Mutational analysis of a nanobody against a bacterial short-chain dehydrogenase/reductase

The target is a bacterial short-chain dehydrogenase/reductase, possibly represented here by only part of the protein. The site spans two helices and the strand between them, with a hydrophobic center bordered by charged side chains.

Target sequence: MSINVTGKVIVITGASSGLGDATARHLAAQGARVVLGAWRLERIEAVAEAIRADGGEALALKTDVTRADQVKALVRLAVDSFGRVDVMINNAGLMPHSPLVRPTRQEL

Starting nanobody (VHH, 112 residues): EVQLVESGGGLVQAGGSLRLSCVASGIDYDLYAMAWYRQPPGNERDWVATISNGAKYYADSVKGRFTVSRDNAKNTLYLQMNSLEPEDTATYYCWDPASAIWGQGTLVTVSS

Structure prediction before any mutation:
């Protein structure tokens, strides 16, 4: 089952894992623009490059997801570069109580 | 520690061109996303452009006139500004999102 993500901007933390990789590529293939945050920049940049090579749009930013300021910078990059953030996926396993949240009025 | 130093600002006539530079130290620049912002007098800081590896994105107000680029051997980010308009008058800043560090800014004044 797929949801319609065409034109959506999706921020993914922990995107260097195998599951994060697969999720990012799948969503991008469905027309989403993806913004990838993880500590291992070379890994998430490889994912972003593969997405762009397939005609998708992606950005990657080295992000320590335990640092609120770095997660904020990741969201700011997404809002500025792609105009919005519709979905945030926490794939790092470090945010047990956080729901998926759309950053809105403060970021725009 | 990360430091960013912008240069290349100045006074220019409408229709003219300038190239801004942002020299970075304290980071390995190769794969890092970087951005340009500007702050018009008396206004908030506005996003201008983002570069991430080979991907480049621009604010609608500067598309087709501004080009972001970088030279990794020199750890330098560039903003080429063509067809300048008085509305482009601002202090221009580079930003390293990963470290949340801003440069000091360089003033661009476009006279009509």
């Amino acid at each position: 089952m797929s949801i319609n993500v065409t034109g959506k901007v999706i921020v993914i933390t922990g995107a260097s894992s195998g599951l994060g990789d697969a999720t990012a590529r799948h969503l991008a293939a469905q027309g989403a623009r993806v913004v990838l945050g993880a500590w291992r920049l070379e890994r998430i940049e490889a994912v972003a490059e593969a997405i762009r090579a397939d005609g998708g749009e992606a950005l990657a930013l080295k992000t320590d997801v335990t640092r609120a300021d770095q997660v904020k910078a990741l969201v700011r990059l997404a809002v500025d570069s792609f105009g919005r953030v519709d979905v945030m996926i926490n794939n790092a396993g470090l945010m047990p109580h956080s729901p998926l949240v759309r950053p809105t009025r403060q970021e725009l | 520690e990360v430091q960013l130093v912008e240069s290349g600002g100045g006074l220019v006539q409408a229709g003219g061109s300038l190239r801004l530079s942002c020299v970075a130290s304290g980071i390995d620049y190769d794969l890092y996303a970087m951005a340009w912002y500007r702050q018009p007098p008396g206004n908030e800081r506005d996003w201008v452009a983002t570069i991430s590896n080979g991907a480049k994105y621009y604010a609608d107000s500067v598309k087709g006139r501004f080009t972001v680029s970088r030279d990794n051997a020199k750890n330098t980010l560039y903003l080429q500004m063509n067809s300048l308009e008085p509305e482009d008058t601002a202090t221009y800043y580079c930003w390293d999102p990963a470290s949340a560090i801003w440069g000091q800014g360089t003033l661009v004044t476009v006279s009509s």

Residues are numbered sequentially along each chain, not by an antibody scheme. All structures are predicted, and each effect comes from comparing modelled interfaces rather than from measurement.

At the start, binder L31 and Y32 in CDR1 rest on target L41. In CDR2, N53 hydrogen-bonds to target E45 and E49, and Y57 lies against target L59 and F82. P97 in CDR3 meets target L61, while binder Y37, W47, T50 and W95 engage the target helix carrying R76, D80 and S81. Each trial mutates the working design, the best so far, and is compared with it.

Trial 1 makes Y32L in CDR1, and the predicted effect is neutral. Leucine lies against target L41 as tyrosine does, suggesting that this hydrophobic contact needs neither the ring nor its hydroxyl. The starting sequence remains the working design.

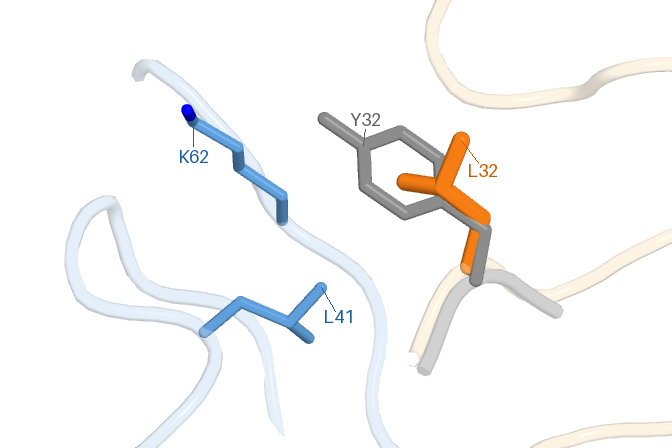
Y32L near target L41 and K62, with the old side chain gray, the new one orange and target residues blue. These views use one predicted model apiece and draw its polar contacts as dashes; the discussion ignores those that don't recur across predictions.

Trial 2, A33Q in CDR1, is expected to reduce affinity sharply. The alanine only grazes target A60, L61 and L77, and with glutamine the complex cannot be modelled reliably. A longer, polar side chain probably fits poorly against this nonpolar patch. Alanine is retained.

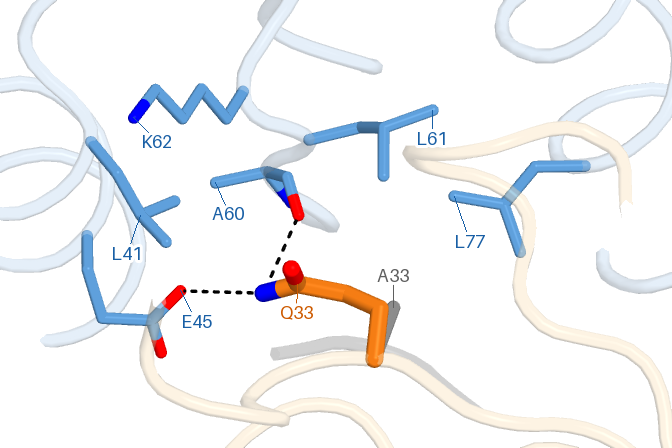
A33Q with target A60, L61 and L77.

Trial 3 combines L31P+Y32A+P97V, with a strongly negative predicted effect. The original CDR1 pair covers target L41, L31 also reaches target E42, and P97 meets target L61. The variant has no dependable binding pose. Lost hydrophobic cover or altered loop shapes could be responsible, but no single mutation can be blamed, and none is kept.

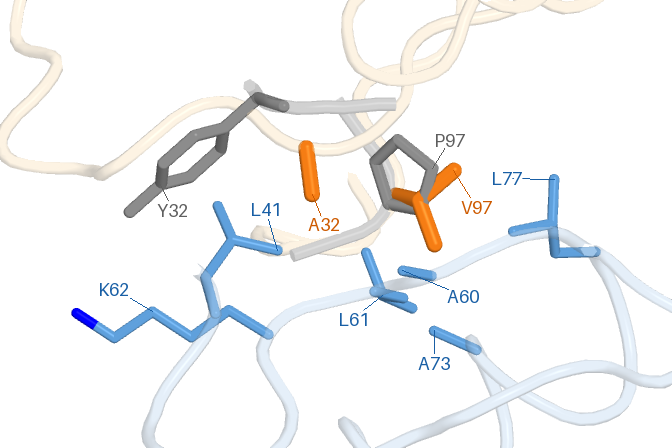
P97V and Y32A with target L41, L61 and L77.

For trial 4, N53L+P97D+A98G, the predicted effect is strongly negative, and the set is dropped. Leucine cannot make the side-chain hydrogen bonds that N53 offers target E45 and E49. In CDR3, aspartate brings a charge toward target L61, and glycine may loosen the loop. With no reliable pose, these remain possible causes only.

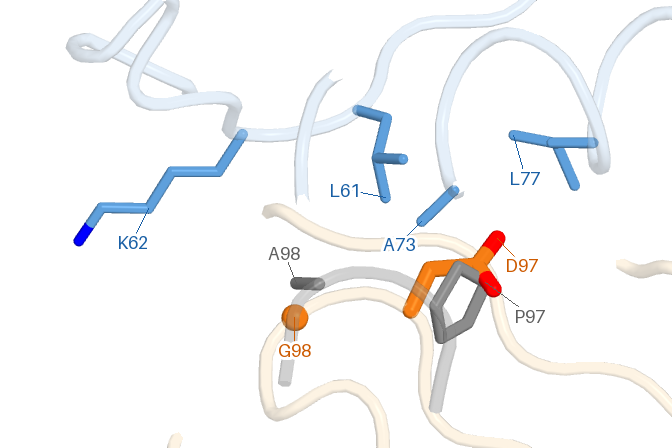
P97D and A98G near target L61 and K62, with the variant laid onto the earlier design's pose.

Trial 5 introduces S52Q in CDR2, which is expected to enhance affinity greatly. Serine makes only marginal contact, whereas glutamine lies against target E45, L59 and A60 and hydrogen-bonds to the A60 backbone. Its length appears to let the amide reach the edge of the target strand. Binder A33 now meets target L77 and T50 meets target L59, while N53 shifts its packing from target E45 to E49 and W95 loses target A73. The variant becomes the working design.

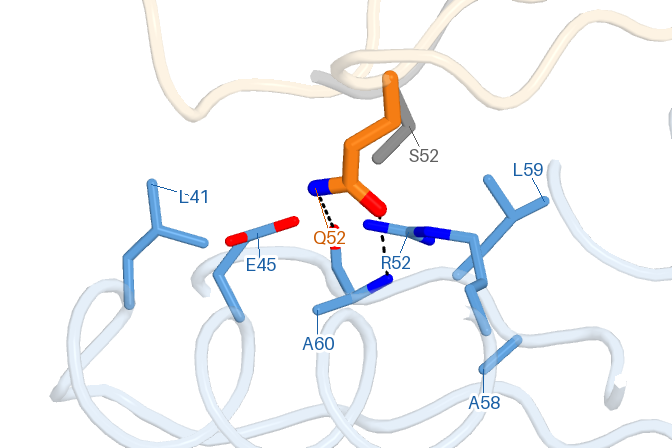
S52Q with target E45, L59 and A60.

In trial 6, Q52S+A55R+A98Q has a large negative predicted effect. Restoring serine removes the glutamine that reaches target A60, which probably explains some of the loss. Arginine also replaces a CDR2 alanine lying against target R52, risking charge repulsion, and glutamine adds bulk near target L61 and K62. The variant cannot be placed with confidence and is discarded.

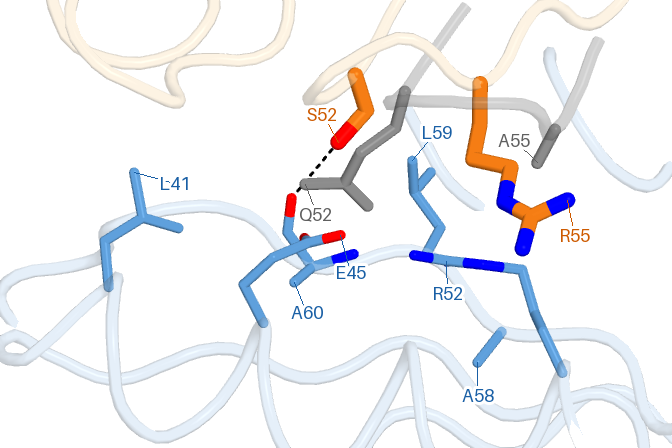
Q52S and A55R with target R52, L59 and A60.

Trial 7 makes Q52Y alone, and predicted affinity falls steeply. No credible pose replaces the one in which glutamine contacts target E45, L59 and A60. A rigid ring may be too broad for the space that the slender glutamine occupies. The working design keeps Q52.

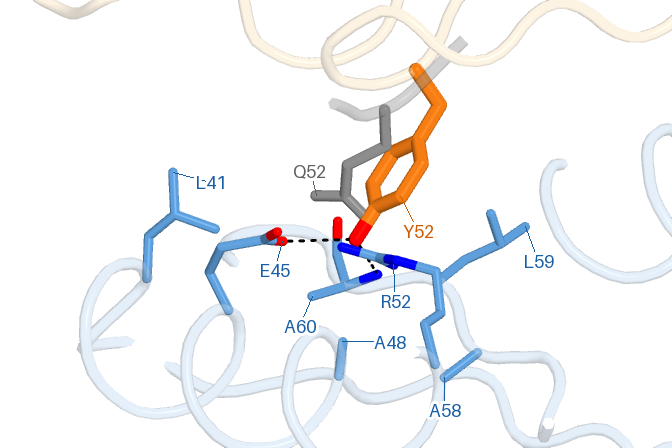
Q52Y with target E45, L59 and A60.

Trial 8, Y57R in CDR2, is expected to reduce affinity. Tyrosine lies across target L59, S81 and F82. Arginine keeps the F82 contact, forms a salt bridge with target E57 and hydrogen-bonds to the S81 backbone, but it leaves L59 and comes close to the positively charged target R33. The new polar bonds apparently do not offset the lost packing and the repulsion, so tyrosine stays.

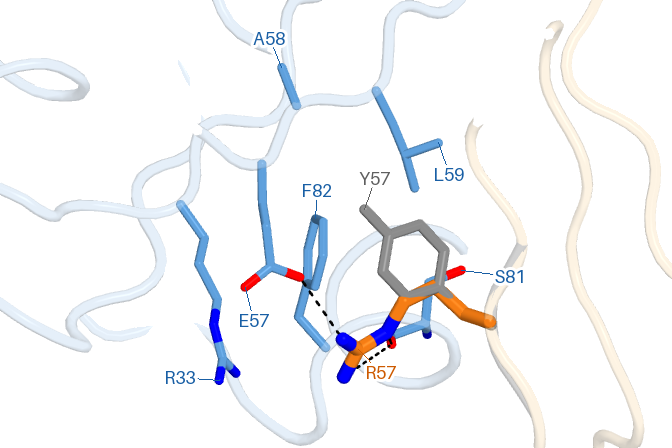
Y57R with target R33, E57, L59, S81 and F82.

The predicted effect of trial 9, A98I in CDR3, is strongly negative. Alanine just brushes target L61 and K62, and isoleucine yields no trustworthy pose. The branched side chain may crowd the target or distort the loop, so a light contact need not mean spare room. The mutation is not kept.

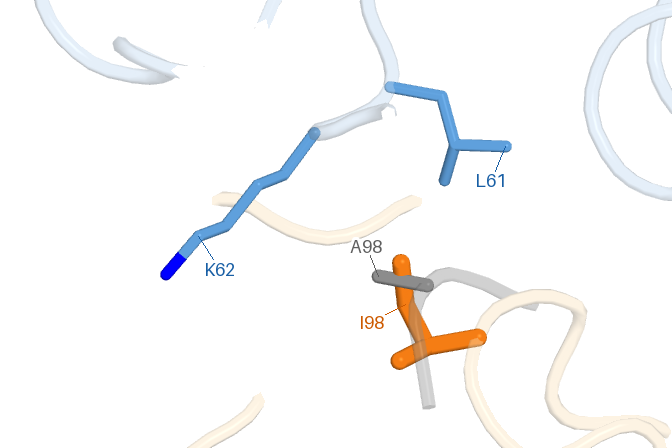
A98I with target L61 and K62.

Trial 10 combines Y32L+N53G+A100L, and the predicted effect is positive. In CDR3, leucine reaches target D69 where alanine has no steady contact, and binder W95 regains target A73. Glycine gives up the hydrogen bonds from N53 to target E45 and E49, and L32 only skims target L41. Added CDR3 contact or a more flexible CDR2 could explain the gain. Y32L alone is neutral in the starting design, but the other two are not tested singly. All three enter the working design.

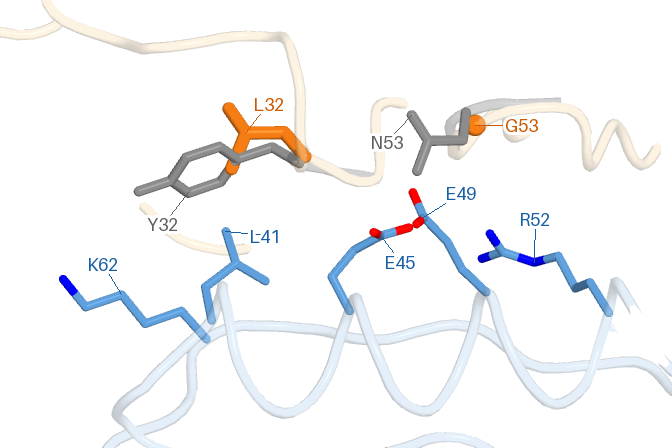
N53G and Y32L with target L41, E45 and E49.

Trial 11, L31G+G53K+L100Q, leaves predicted affinity about the same. Glycine gives up the hold of L31 on target L41 and E42 and only grazes E45. Lysine lies along target E45 and E49, while glutamine hydrogen-bonds to target D69 and contacts D69 and A73. Gains at these acidic edges may balance a loss in CDR1, or each change may matter little. The working design is unchanged.

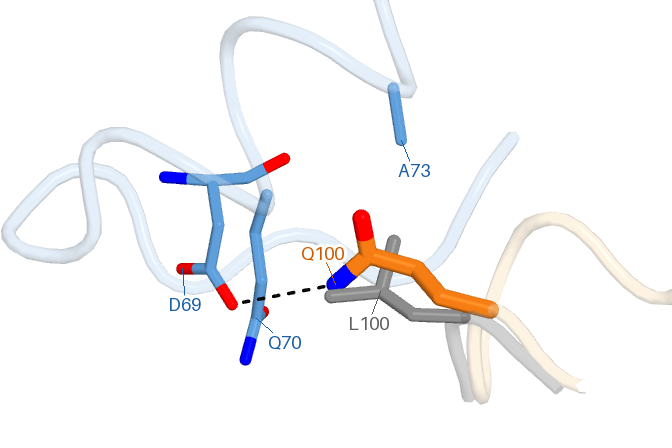
L100Q with target D69, Q70 and A73.

Trial 12 makes G54S in CDR2, with no appreciable predicted effect. Glycine has no steady target contact, whereas the serine residue forms a hydrogen bond through its backbone to target E49. Binder Q52 meanwhile loses its contact with target L59, which may cancel any benefit. Glycine is retained.

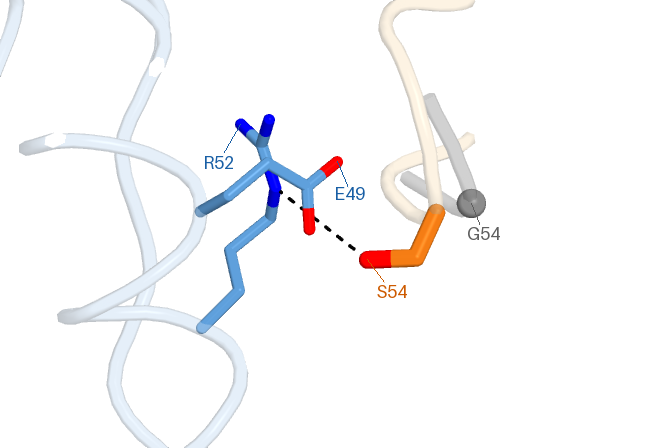
G54S with target E49 and R52.

In trial 13, P97A is expected to reduce affinity. Both residues lie against target L61, so the contacts do not explain the difference. Proline may hold CDR3 in a suitable shape, which would also fit the losses in the earlier combinations that replace it. The working design keeps P97.

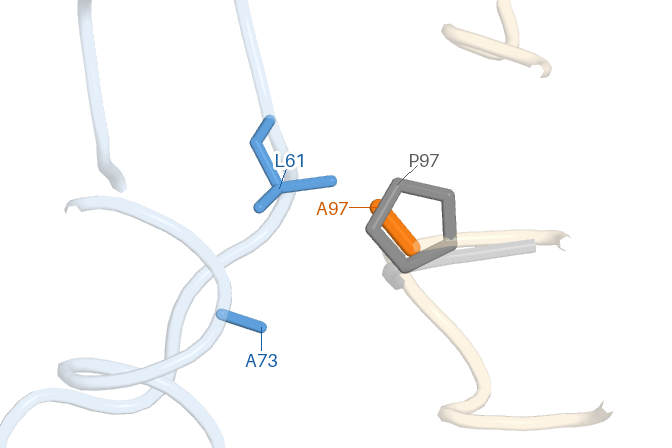
P97A with target L61 and A73.

Trial 14, Q52W, has a large negative predicted effect. Tryptophan keeps the hydrogen bond to the target A60 backbone and the contacts with L59 and A60, trading E45 for target V35, L61 and L77. The pose shifts, however: binder L32 settles onto target L41, but L31 loses target L41, E42 and E45. As with tyrosine, the ring appears too bulky for the existing arrangement, and the extra hydrophobic contact does not compensate. Glutamine stays.

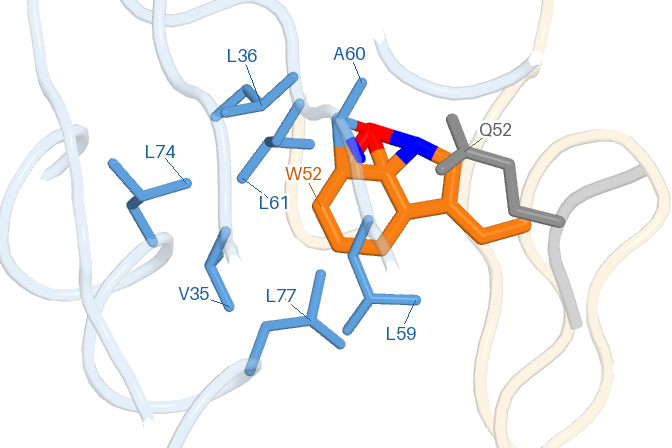
Q52W with target V35, L59, A60, L61 and L77.

Trial 15 makes Y57A+P97D+L100F, which is expected to reduce affinity severely. Alanine removes a tyrosine that covers target L59, S81 and F82 and by now hydrogen-bonds to target E57. Aspartate replaces the proline on target L61, and phenylalanine enlarges the residue beside target D69. No reliable pose emerges, and the contributions cannot be separated. The set is discarded.

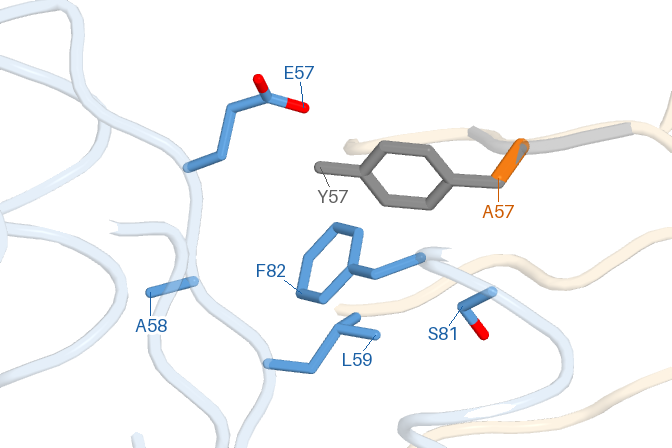
Y57A near target E57, L59 and F82, with the variant laid onto the earlier design's pose.

For trial 16, L32V+A55F+P97R, the predicted effect is strongly negative. Valine shortens a residue already in slight contact with target L41, phenylalanine adds bulk against target R52, and arginine brings a charge toward target L61. The pose is too uncertain to identify a cause, although replacing P97 is consistent with the earlier losses. None of these mutations is kept.

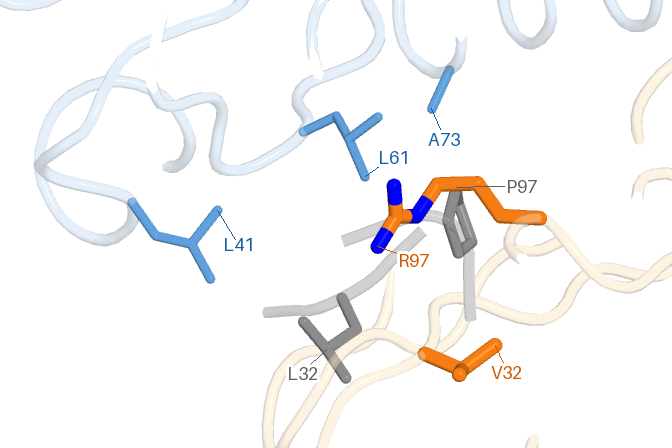
P97R and L32V with target L41, L61 and A73.

The best design overall is that of trial 10, carrying Y32L+S52Q+N53G+A100L. Its interface is modelled with confidence, and its predicted affinity is far above that of the starting nanobody.

Final sequence: EVQLVESGGGLVQAGGSLRLSCVASGIDYDLLAMAWYRQPPGNERDWVATIQGGAKYYADSVKGRFTVSRDNAKNTLYLQMNSLEPEDTATYYCWDPASLIWGQGTLVTVSS

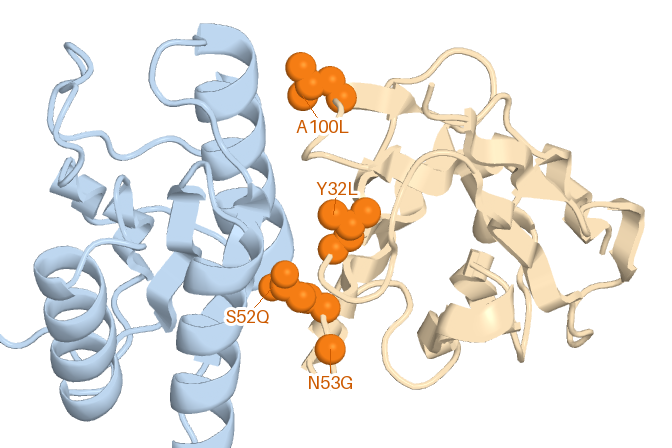
The final complex, with the target pale blue, the binder pale orange and side chains that differ from the start as orange spheres.

The predictions favor a binder that closely follows the target strand from L59 to L61. Binder position 52 does best with glutamine, long enough to bond to the A60 backbone yet slim enough to preserve the pose. Position 57 favors tyrosine over target L59 and F82, position 97 favors proline against target L61, and positions 33 and 98 favor small alanines. Binder Y37, W47, T50 and W95 hold the target helix from A73 to S81 in the final model, although no trial varies them. Binder positions 32, 53, 54 and 100 appear more tolerant, with leucine or glutamine at 100 reaching target D69. The predictions argue against tyrosine or tryptophan at 52, added bulk at 33 or 98, replacement of P97, and trading the packing of Y57 for a positive charge near target R33.